Researcher: The site on this glutaredoxin domain-containing protein, from an unclassified Caudoviricetes virus, mixes greasy side chains with polar groups and exposed loop backbone. How does a nanobody cover the former while giving the latter hydrogen-bond partners?

The target sequence is: MIEVYTSPSCPKCAAIKMYLDAQKVNYLEKSVTVEKFMGELVAQNILTVPVVKYGDKICTGFNKKFLDGVIQDVRCNKNN

The starting nanobody is: EVQLVESGGGLVQAGGFLRLSCELRGSTFDDYIVAWFRQAPGKEREFVAGMRDITRYAEFVKGRFTISRDNAKSTVYLQMSSLKPEDTAIYFCARTSEGGSTVEEEDMAYWGRGTQVTVSS

The predicted pose of the binder on its target:
């Protein structure tokens, strides 16, 4: 499952969601207004959103190459 | 030329208060992580506080310090309270490069010269 960490006023977060929506892939939005999700980023010293996580893969910011790779993995239904 | 200029340090008695300021010249703090680090004599520089979308404090802060920013003034603050002799150090402000996402020292592209904070017992 693709996980996207976001905040309410975040243009890059909106861009990732729009891109994933256009690609018709499911994702779980994790708003940092929720303390648990904020704490997950802080544990890794990450202070920015967006963050995209898929399994052990993580990327900060909007990175189309990273997103495309993760989308391909989801579509191939690869279970690693 | 990007320049970070700290001010507000000084000598204060234990239990006292100080507010440090960090002015960025030649650029903006918008969309960057800003952080305070400190270095006591004979010790390695250590993280104190950082902020962008998320604000984080080092464990030793224990609610005594507050980081804030005023992007219109290109200024970052560190409000320090309940100061202890252990807080004596040179305090540095820092800002990441574009795309920097963590408060690791290695992610900081610009550093101020530092401002001395001395807390007497």
């Amino acid at each position: 499952m693709i996980e996207v960490y976001t905040s309410p006023s975040c243009p890059k977060c909106a861009a990732i969601k729009m891109y994933l929506d256009a690609q018709k892939v499911n994702y779980l939005e994790k708003s940092v207004t929720v303390e648990k999700f904020m704490g997950e980023l802080v544990a890794q010293n990450i202070l920015t959103v967006p963050v995209v996580k898929y399994g052990d893969k993580i990327c900060t910011g909007f990175n189309k190459k990273f997103l495309d790779g993760v989308i391909q993995d989801v579509r191939c239904n690869k279970n690693n | 030329e990007v320049q970070l200029v700290e001010s507000g340090g000084g000598l204060v008695q234990a239990g006292g208060f100080l507010r440090l300021s960090c002015e960025l010249r030649g650029s903006t703090f918008d969309d960057y992580i800003v952080a305070w680090f400190r270095q006591a004599p004979g010790k390695e520089r250590e993280f104190v506080a950082g902020m962008r979308d998320i604000t984080r404090y080092a464990e030793f802060v224990k609610g005594r310090f507050t980081i804030s920013r005023d992007n219109a003034k290109s200024t970052v603050y560190l409000q320090m309270s309940s100061l202890k002799p252990e807080d004596t150090a040179i305090y540095f402000c820092a800002r990441t490069s574009e795309g920097g996402s963590t408060v690791e020292e290695e992610d900081m592209a610009y550093w101020g010269r530092g401002t001395q904070v001395t807390v007497s017992s």

Modeller: All structures and binding changes here are computed from modelled interfaces, not measured. Numbering is sequential along each chain, rather than by an antibody scheme. At the start, the binder's CDR2 and CDR3 both make backbone hydrogen bonds to the target loop from N45 to V49, with CDR1 I33 alongside. Each mutant is compared with the reference, the best design so far.

Researcher: Binder I54, in CDR2, rests against target M38, L41 and L47 and bonds backbone to backbone with L47. Would I54D bind better or worse?

Modeller: Worse than the reference, by prediction. No reliable pose emerges, but burying a carboxylate among hydrophobic side chains would probably cost hydration with little in return.

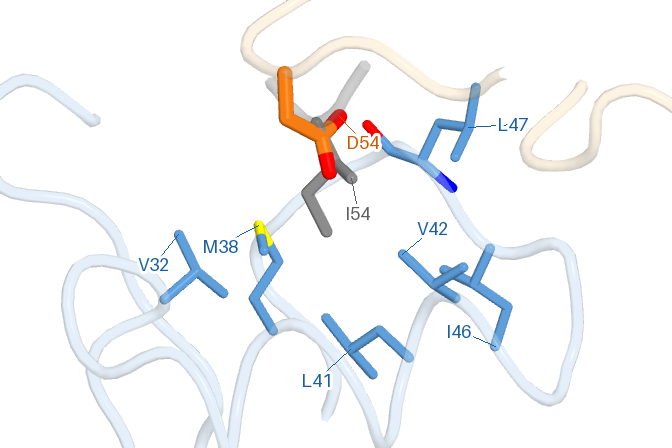
I54D overlaid on the earlier pose near target M38, L41 and L47, with the old side chain gray, the new one orange and target residues blue. Throughout, dashed lines are the polar contacts of just the one model drawn; the text follows the consensus of the predictions, so the two can differ.

Researcher: Binder D53 touches target T48 and V49 and hydrogen-bonds to the backbones of L47 and V49. Is D53N a stronger binder or a weaker one?

Modeller: A weaker one, in the model, with an uncertain pose. Asparagine is similar in shape but neutral, so it may be a poorer acceptor for the target's V49 backbone.

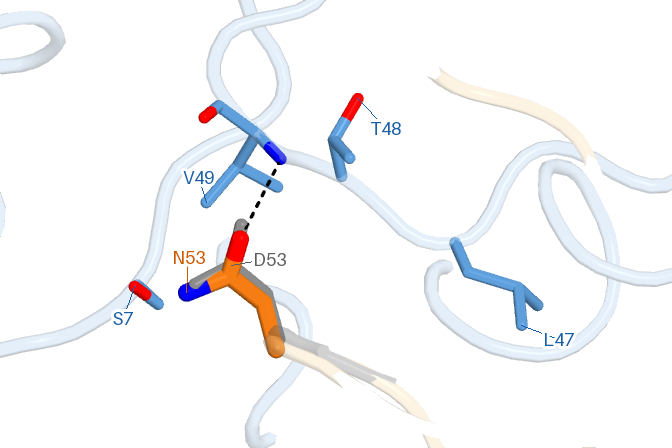
D53N beside target L47, T48 and V49.

Researcher: Binder R52, also in CDR2, lies against target T48. How does R52K look?

Modeller: Promising: predicted binding improves, and this becomes the reference. Lysine keeps the positive charge and still meets T48. Its slimmer tip may fit more easily, though the contacts show no cause.

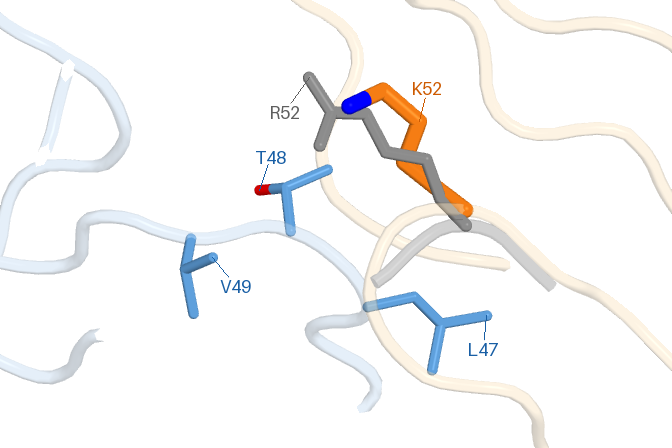
R52K beside target L47, T48 and V49.

Researcher: Binder R56 touches target V42 and L47 and hydrogen-bonds to N45, as does E104 in CDR3. Does R56K/E104W bind more tightly or more loosely?

Modeller: More tightly, the model predicts, so both carry forward. K56 keeps arginine's contacts and adds a hydrogen bond to the target's V42 backbone, while W104 rests against N45 instead of bonding to it. Either the new bond or the broad ring could help; the credit cannot be divided.

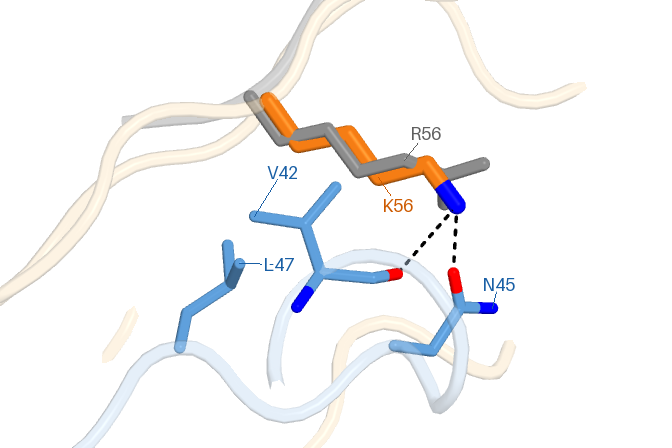
R56K with target V42, N45 and L47.

Researcher: Binder I54 still sits against target M38, L41 and L47. Would I54V do better or worse?

Modeller: Far worse than the reference in the prediction, and without a dependable pose. Valine is hydrophobic but a carbon smaller, so it may fail to fill the space beside the target's helix.

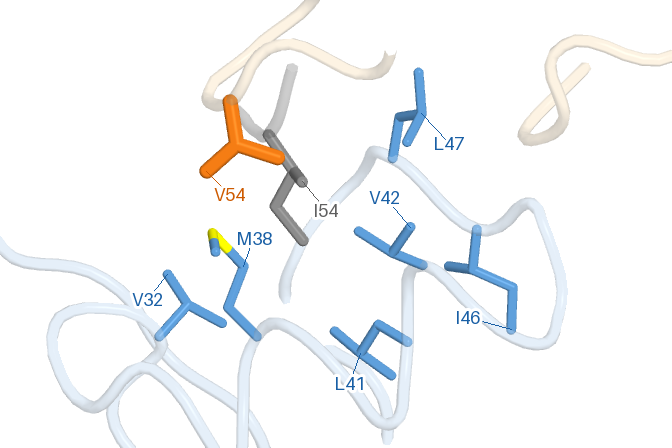
I54V overlaid on the earlier pose near target M38, L41 and L47.

Researcher: In the reference, CDR3's S101 bonds backbone to backbone with target L47, touches T48 and T60, and hydrogen-bonds to T60. Is S101D stronger or weaker?

Modeller: A much weaker binder, as computed. The model cannot settle on a pose. I suspect that a larger, charged group is hard to accommodate so close to the target's two threonines.

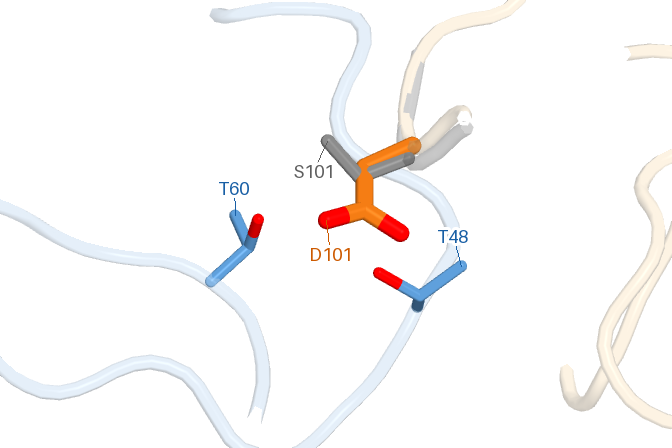
S101D overlaid on the earlier pose beside target T48 and T60.

Researcher: How does D53E look, given that binder D53 meets target T48 and bonds to the L47 and V49 backbones?

Modeller: Poor; predicted binding deteriorates. E53 keeps the L47 bond and touches V49, but loses the V49 bond and the T48 contact. The charge is unchanged, so the extra methylene probably misplaces the carboxylate.

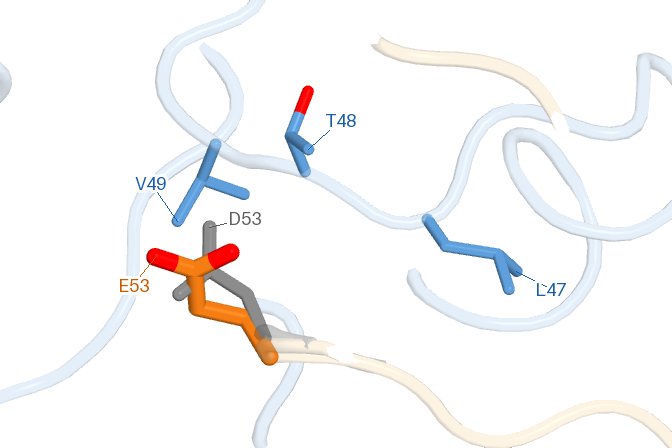
D53E beside target L47, T48 and V49.

Researcher: That same aspartate lies against target V49, a hydrophobic residue. Does D53I bind more tightly or more loosely?

Modeller: More loosely, by prediction. Only the backbone bond to target L47 survives. Isoleucine's side chain cannot hydrogen-bond to V49, and it makes no compensating contact.

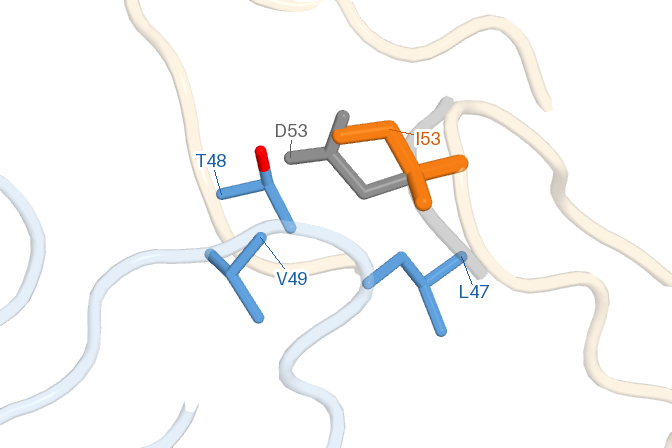
D53I beside target L47, T48 and V49.

Researcher: Would D53S, putting a hydroxyl in place of the carboxylate by target T48 and V49, be better or worse?

Modeller: Far worse, computationally, with no trustworthy pose. Serine is polar, but presumably lacks both the reach and the charge to stand in for aspartate.

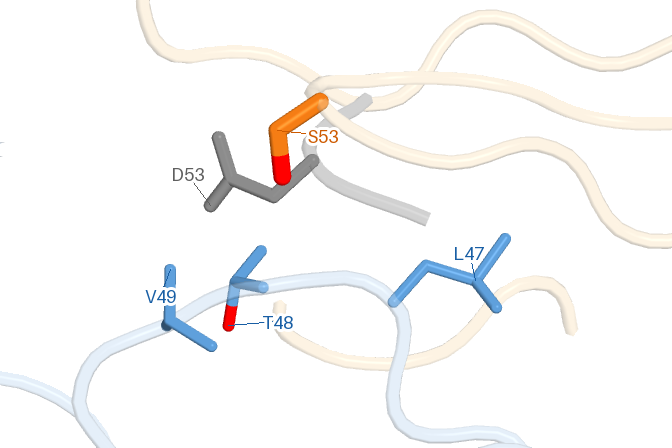
D53S overlaid on the earlier pose near target L47, T48 and V49.

Researcher: Binder S101 touches target T48 and bonds to L47 and T60. Is S101N stronger or weaker?

Modeller: Weaker, according to the model. Yet N101 retains all of serine's contacts, including the T60 hydrogen bond, so they don't explain the loss. The larger amide may simply fit less comfortably.

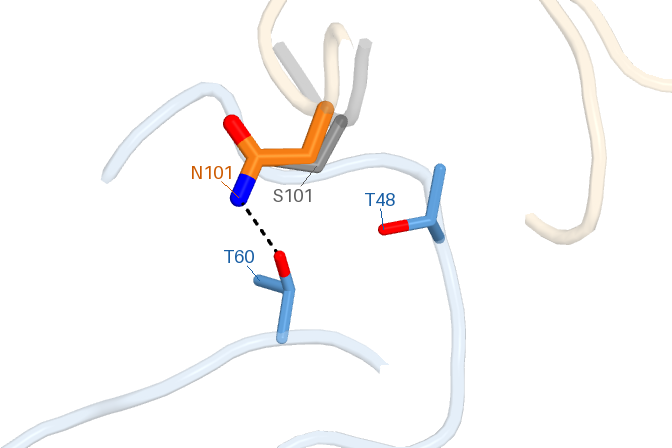
S101N beside target T48 and T60.

Researcher: Binder G50, in CDR2, only grazes target L47. How does G50R look?

Modeller: Very poor; predicted binding falls sharply, and no convincing pose remains. Arginine may crowd the space that target L47 occupies, while bringing charge to a greasy spot.

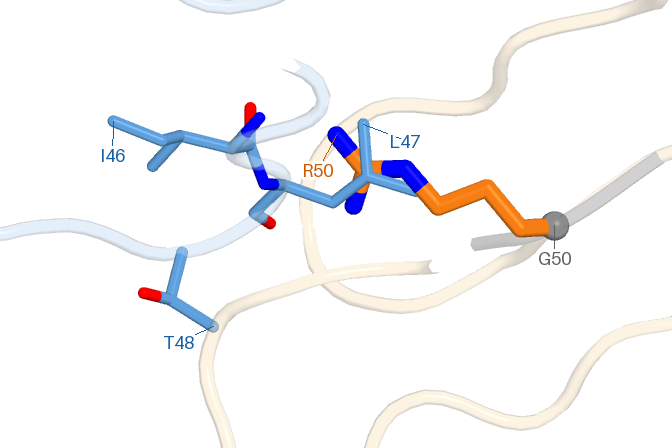
G50R overlaid on the earlier pose near target I46, L47 and T48.

Researcher: And G50N, at that same glancing contact with target L47: tighter or looser?

Modeller: Much looser in the prediction, again with the pose unresolved. Since a smaller, neutral residue also suffers, charge alone is an unlikely explanation. Glycine may leave needed room or permit the loop's shape.

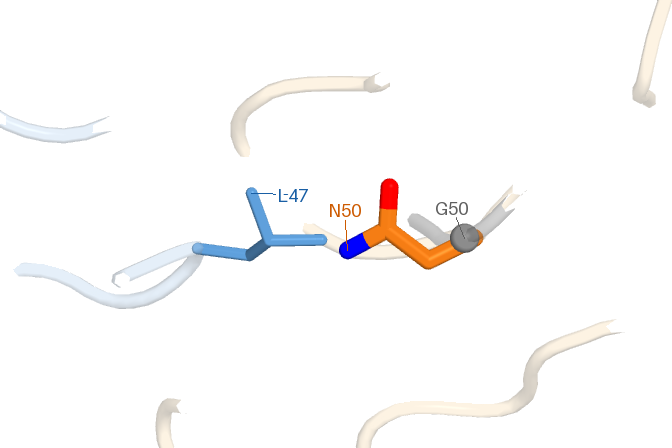
G50N overlaid on the earlier pose next to target L47.

Researcher: Would S101L be better or worse than the binder's serine, which touches target T48 and bonds to L47 and T60?

Modeller: Far worse, as modelled. L101 keeps the L47 backbone bond and touches target I46 and T60, but loses the T60 hydrogen bond and the T48 contact. Binder I33 also leaves T48, while K52 and D53 gain hydrogen bonds to it. The bulk seems to shift the interface, and the new bonds don't make up for it.

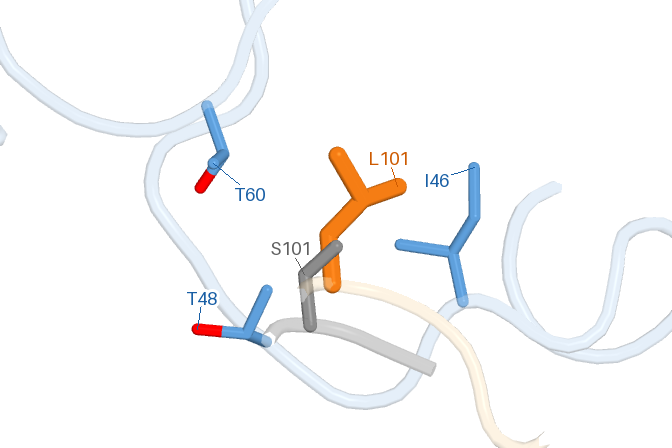
S101L with target I46, T48 and T60.

Researcher: Binder K56 lies along target V42 and L47 and hydrogen-bonds to N45 and the V42 backbone. Is K56V stronger or weaker?

Modeller: Much weaker, by prediction, with no reliable pose. Lysine offers a long hydrocarbon stem and a hydrogen-bond donor at the tip. Valine lacks both reach and donor, which probably accounts for it.

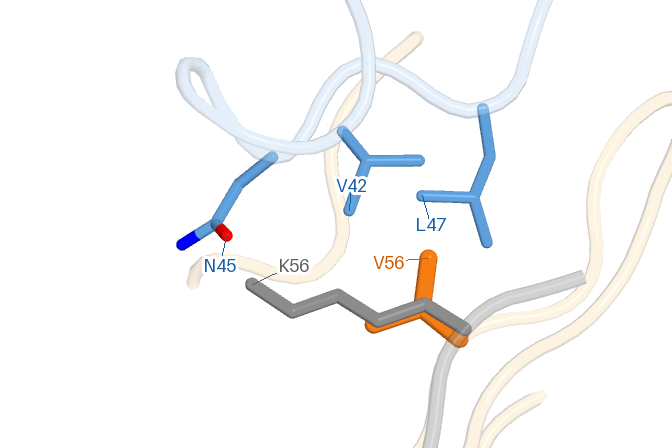
K56V with target V42, N45 and L47.

Researcher: How does I54L look, where the binder's isoleucine contacts target M38, L41 and L47?

Modeller: Promising: computed binding improves, making this the reference. L54 keeps those contacts and the L47 backbone bond, and also reaches target V32 and V42. Leucine is the same size but branches farther from the backbone, which apparently fills this hydrophobic patch better.

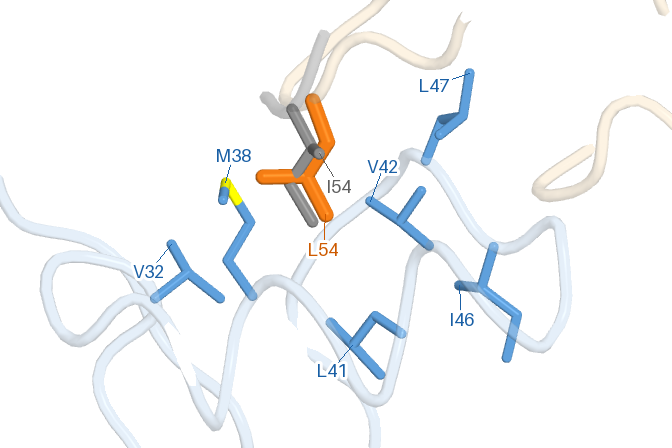
I54L among target V32, M38, L41, V42 and L47.

Researcher: Binder L54 now spans target V32, M38, L41, V42 and L47, while S101 touches T48 and bonds to L47 and T60. Is L54I/S101T tighter or looser?

Modeller: Much looser, the model predicts. I54 loses target V42, and T101 loses the T60 hydrogen bond despite having a hydroxyl. Restoring isoleucine undoes an earlier gain. The size of the drop suggests threonine costs something too, but it is not tested alone.

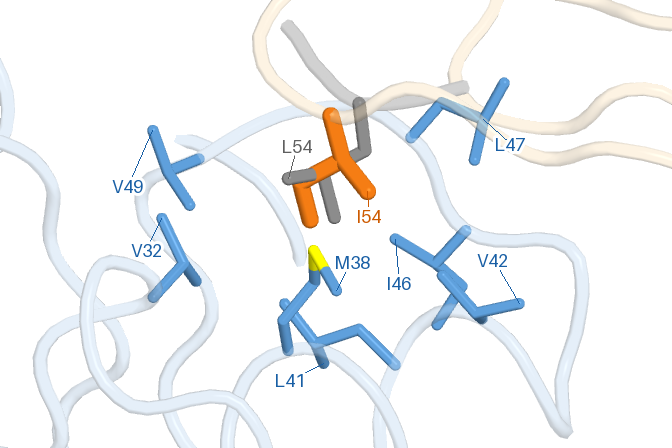
L54I among target V32, M38, L41, V42 and L47.

Researcher: Binder D53 still contacts target T48 and V49 and bonds to the L47 and V49 backbones. Would D53V be better or worse?

Modeller: Worse than the reference, as predicted. V53 keeps target T48 and the L47 bond but loses V49 entirely, and binder K56 slips off L47. As with isoleucine, the missing side-chain acceptor is a likely cause.

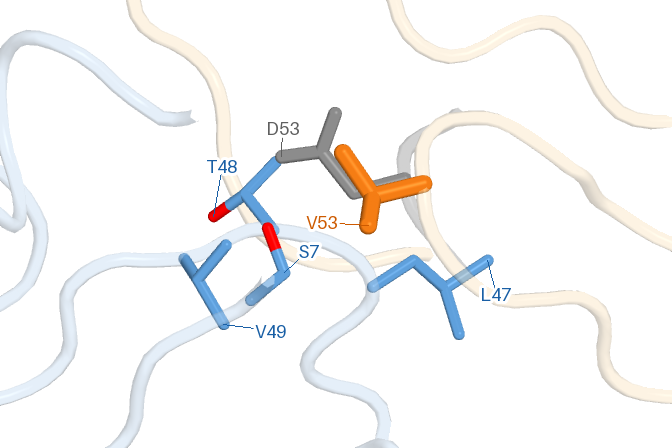
D53V beside target L47, T48 and V49.

Researcher: In CDR3, G100 just brushes target T48, and S101 touches it while bonding to L47 and T60. Is G100R/S101R stronger or weaker?

Modeller: Much weaker in the model. R100 finds no lasting target contact, and R101 merely touches T60, with even the L47 backbone bond gone. The arginines may push the loop out of position, though neither can be blamed individually.

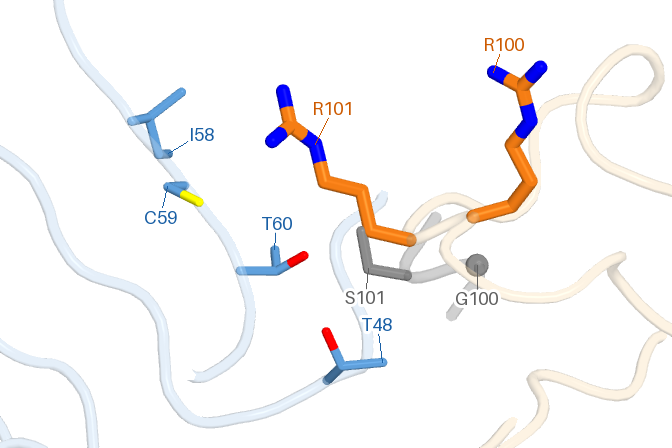
G100R/S101R near target T48, I58, C59 and T60.

Researcher: How does L54Y look, with the binder's leucine nestled among target V32, M38, L41, V42 and L47?

Modeller: Very poor; predicted binding drops steeply, and the pose is uncertain. A rigid ring with a polar tip is probably too much for a patch that suits leucine.

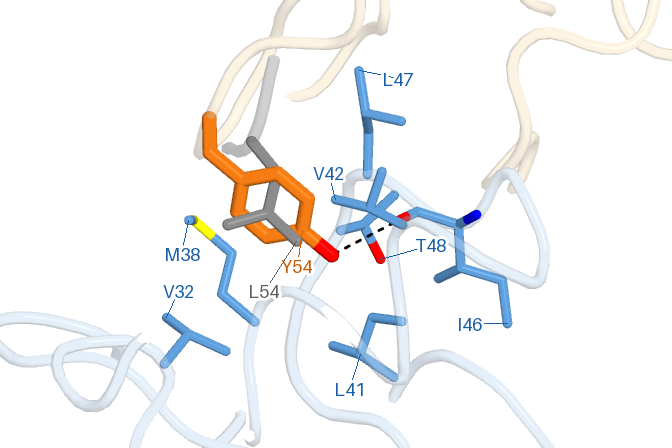
L54Y overlaid on the earlier pose among target V32, M38, L41, V42 and L47.

Researcher: Which design comes out best overall?

Modeller: The one carrying R52K/I54L/R56K/E104W. It is predicted to bind far better than the start, with a confidently modelled interface.

Its sequence is: EVQLVESGGGLVQAGGFLRLSCELRGSTFDDYIVAWFRQAPGKEREFVAGMKDLTKYAEFVKGRFTISRDNAKSTVYLQMSSLKPEDTAIYFCARTSEGGSTVWEEDMAYWGRGTQVTVSS

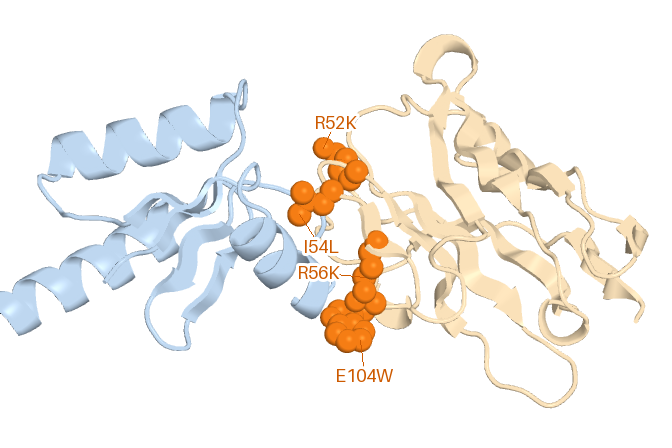
The final complex, with the target pale blue, the binder pale orange and side chains that differ from the start as orange spheres.

Researcher: So what does this target want from a binder?

Modeller: The predictions favor backbone pairing with its loop: binder positions 53, 54 and 101 with target L47, and 103 with N45. Binder 54 does best as leucine, filling the hydrophobic patch of target V32, M38, L41, V42 and L47. Binder 53 favors aspartate, seemingly for both length and charge, to meet the target's V49 backbone. Binder 101 favors a small serine bonded to target T60.

Around that core, the model prefers lysine at binder 52, against target T48. It also favors lysine at 56, bonded to target V42 and N45, together with tryptophan at 104, although those two are supported only as a pair.

The predictions argue against acidic, undersized or aromatic residues at binder 54, giving up aspartate at 53, anything bulkier than serine at 101, a short hydrophobic residue at 56, and replacing glycine 50 with a large or polar side chain.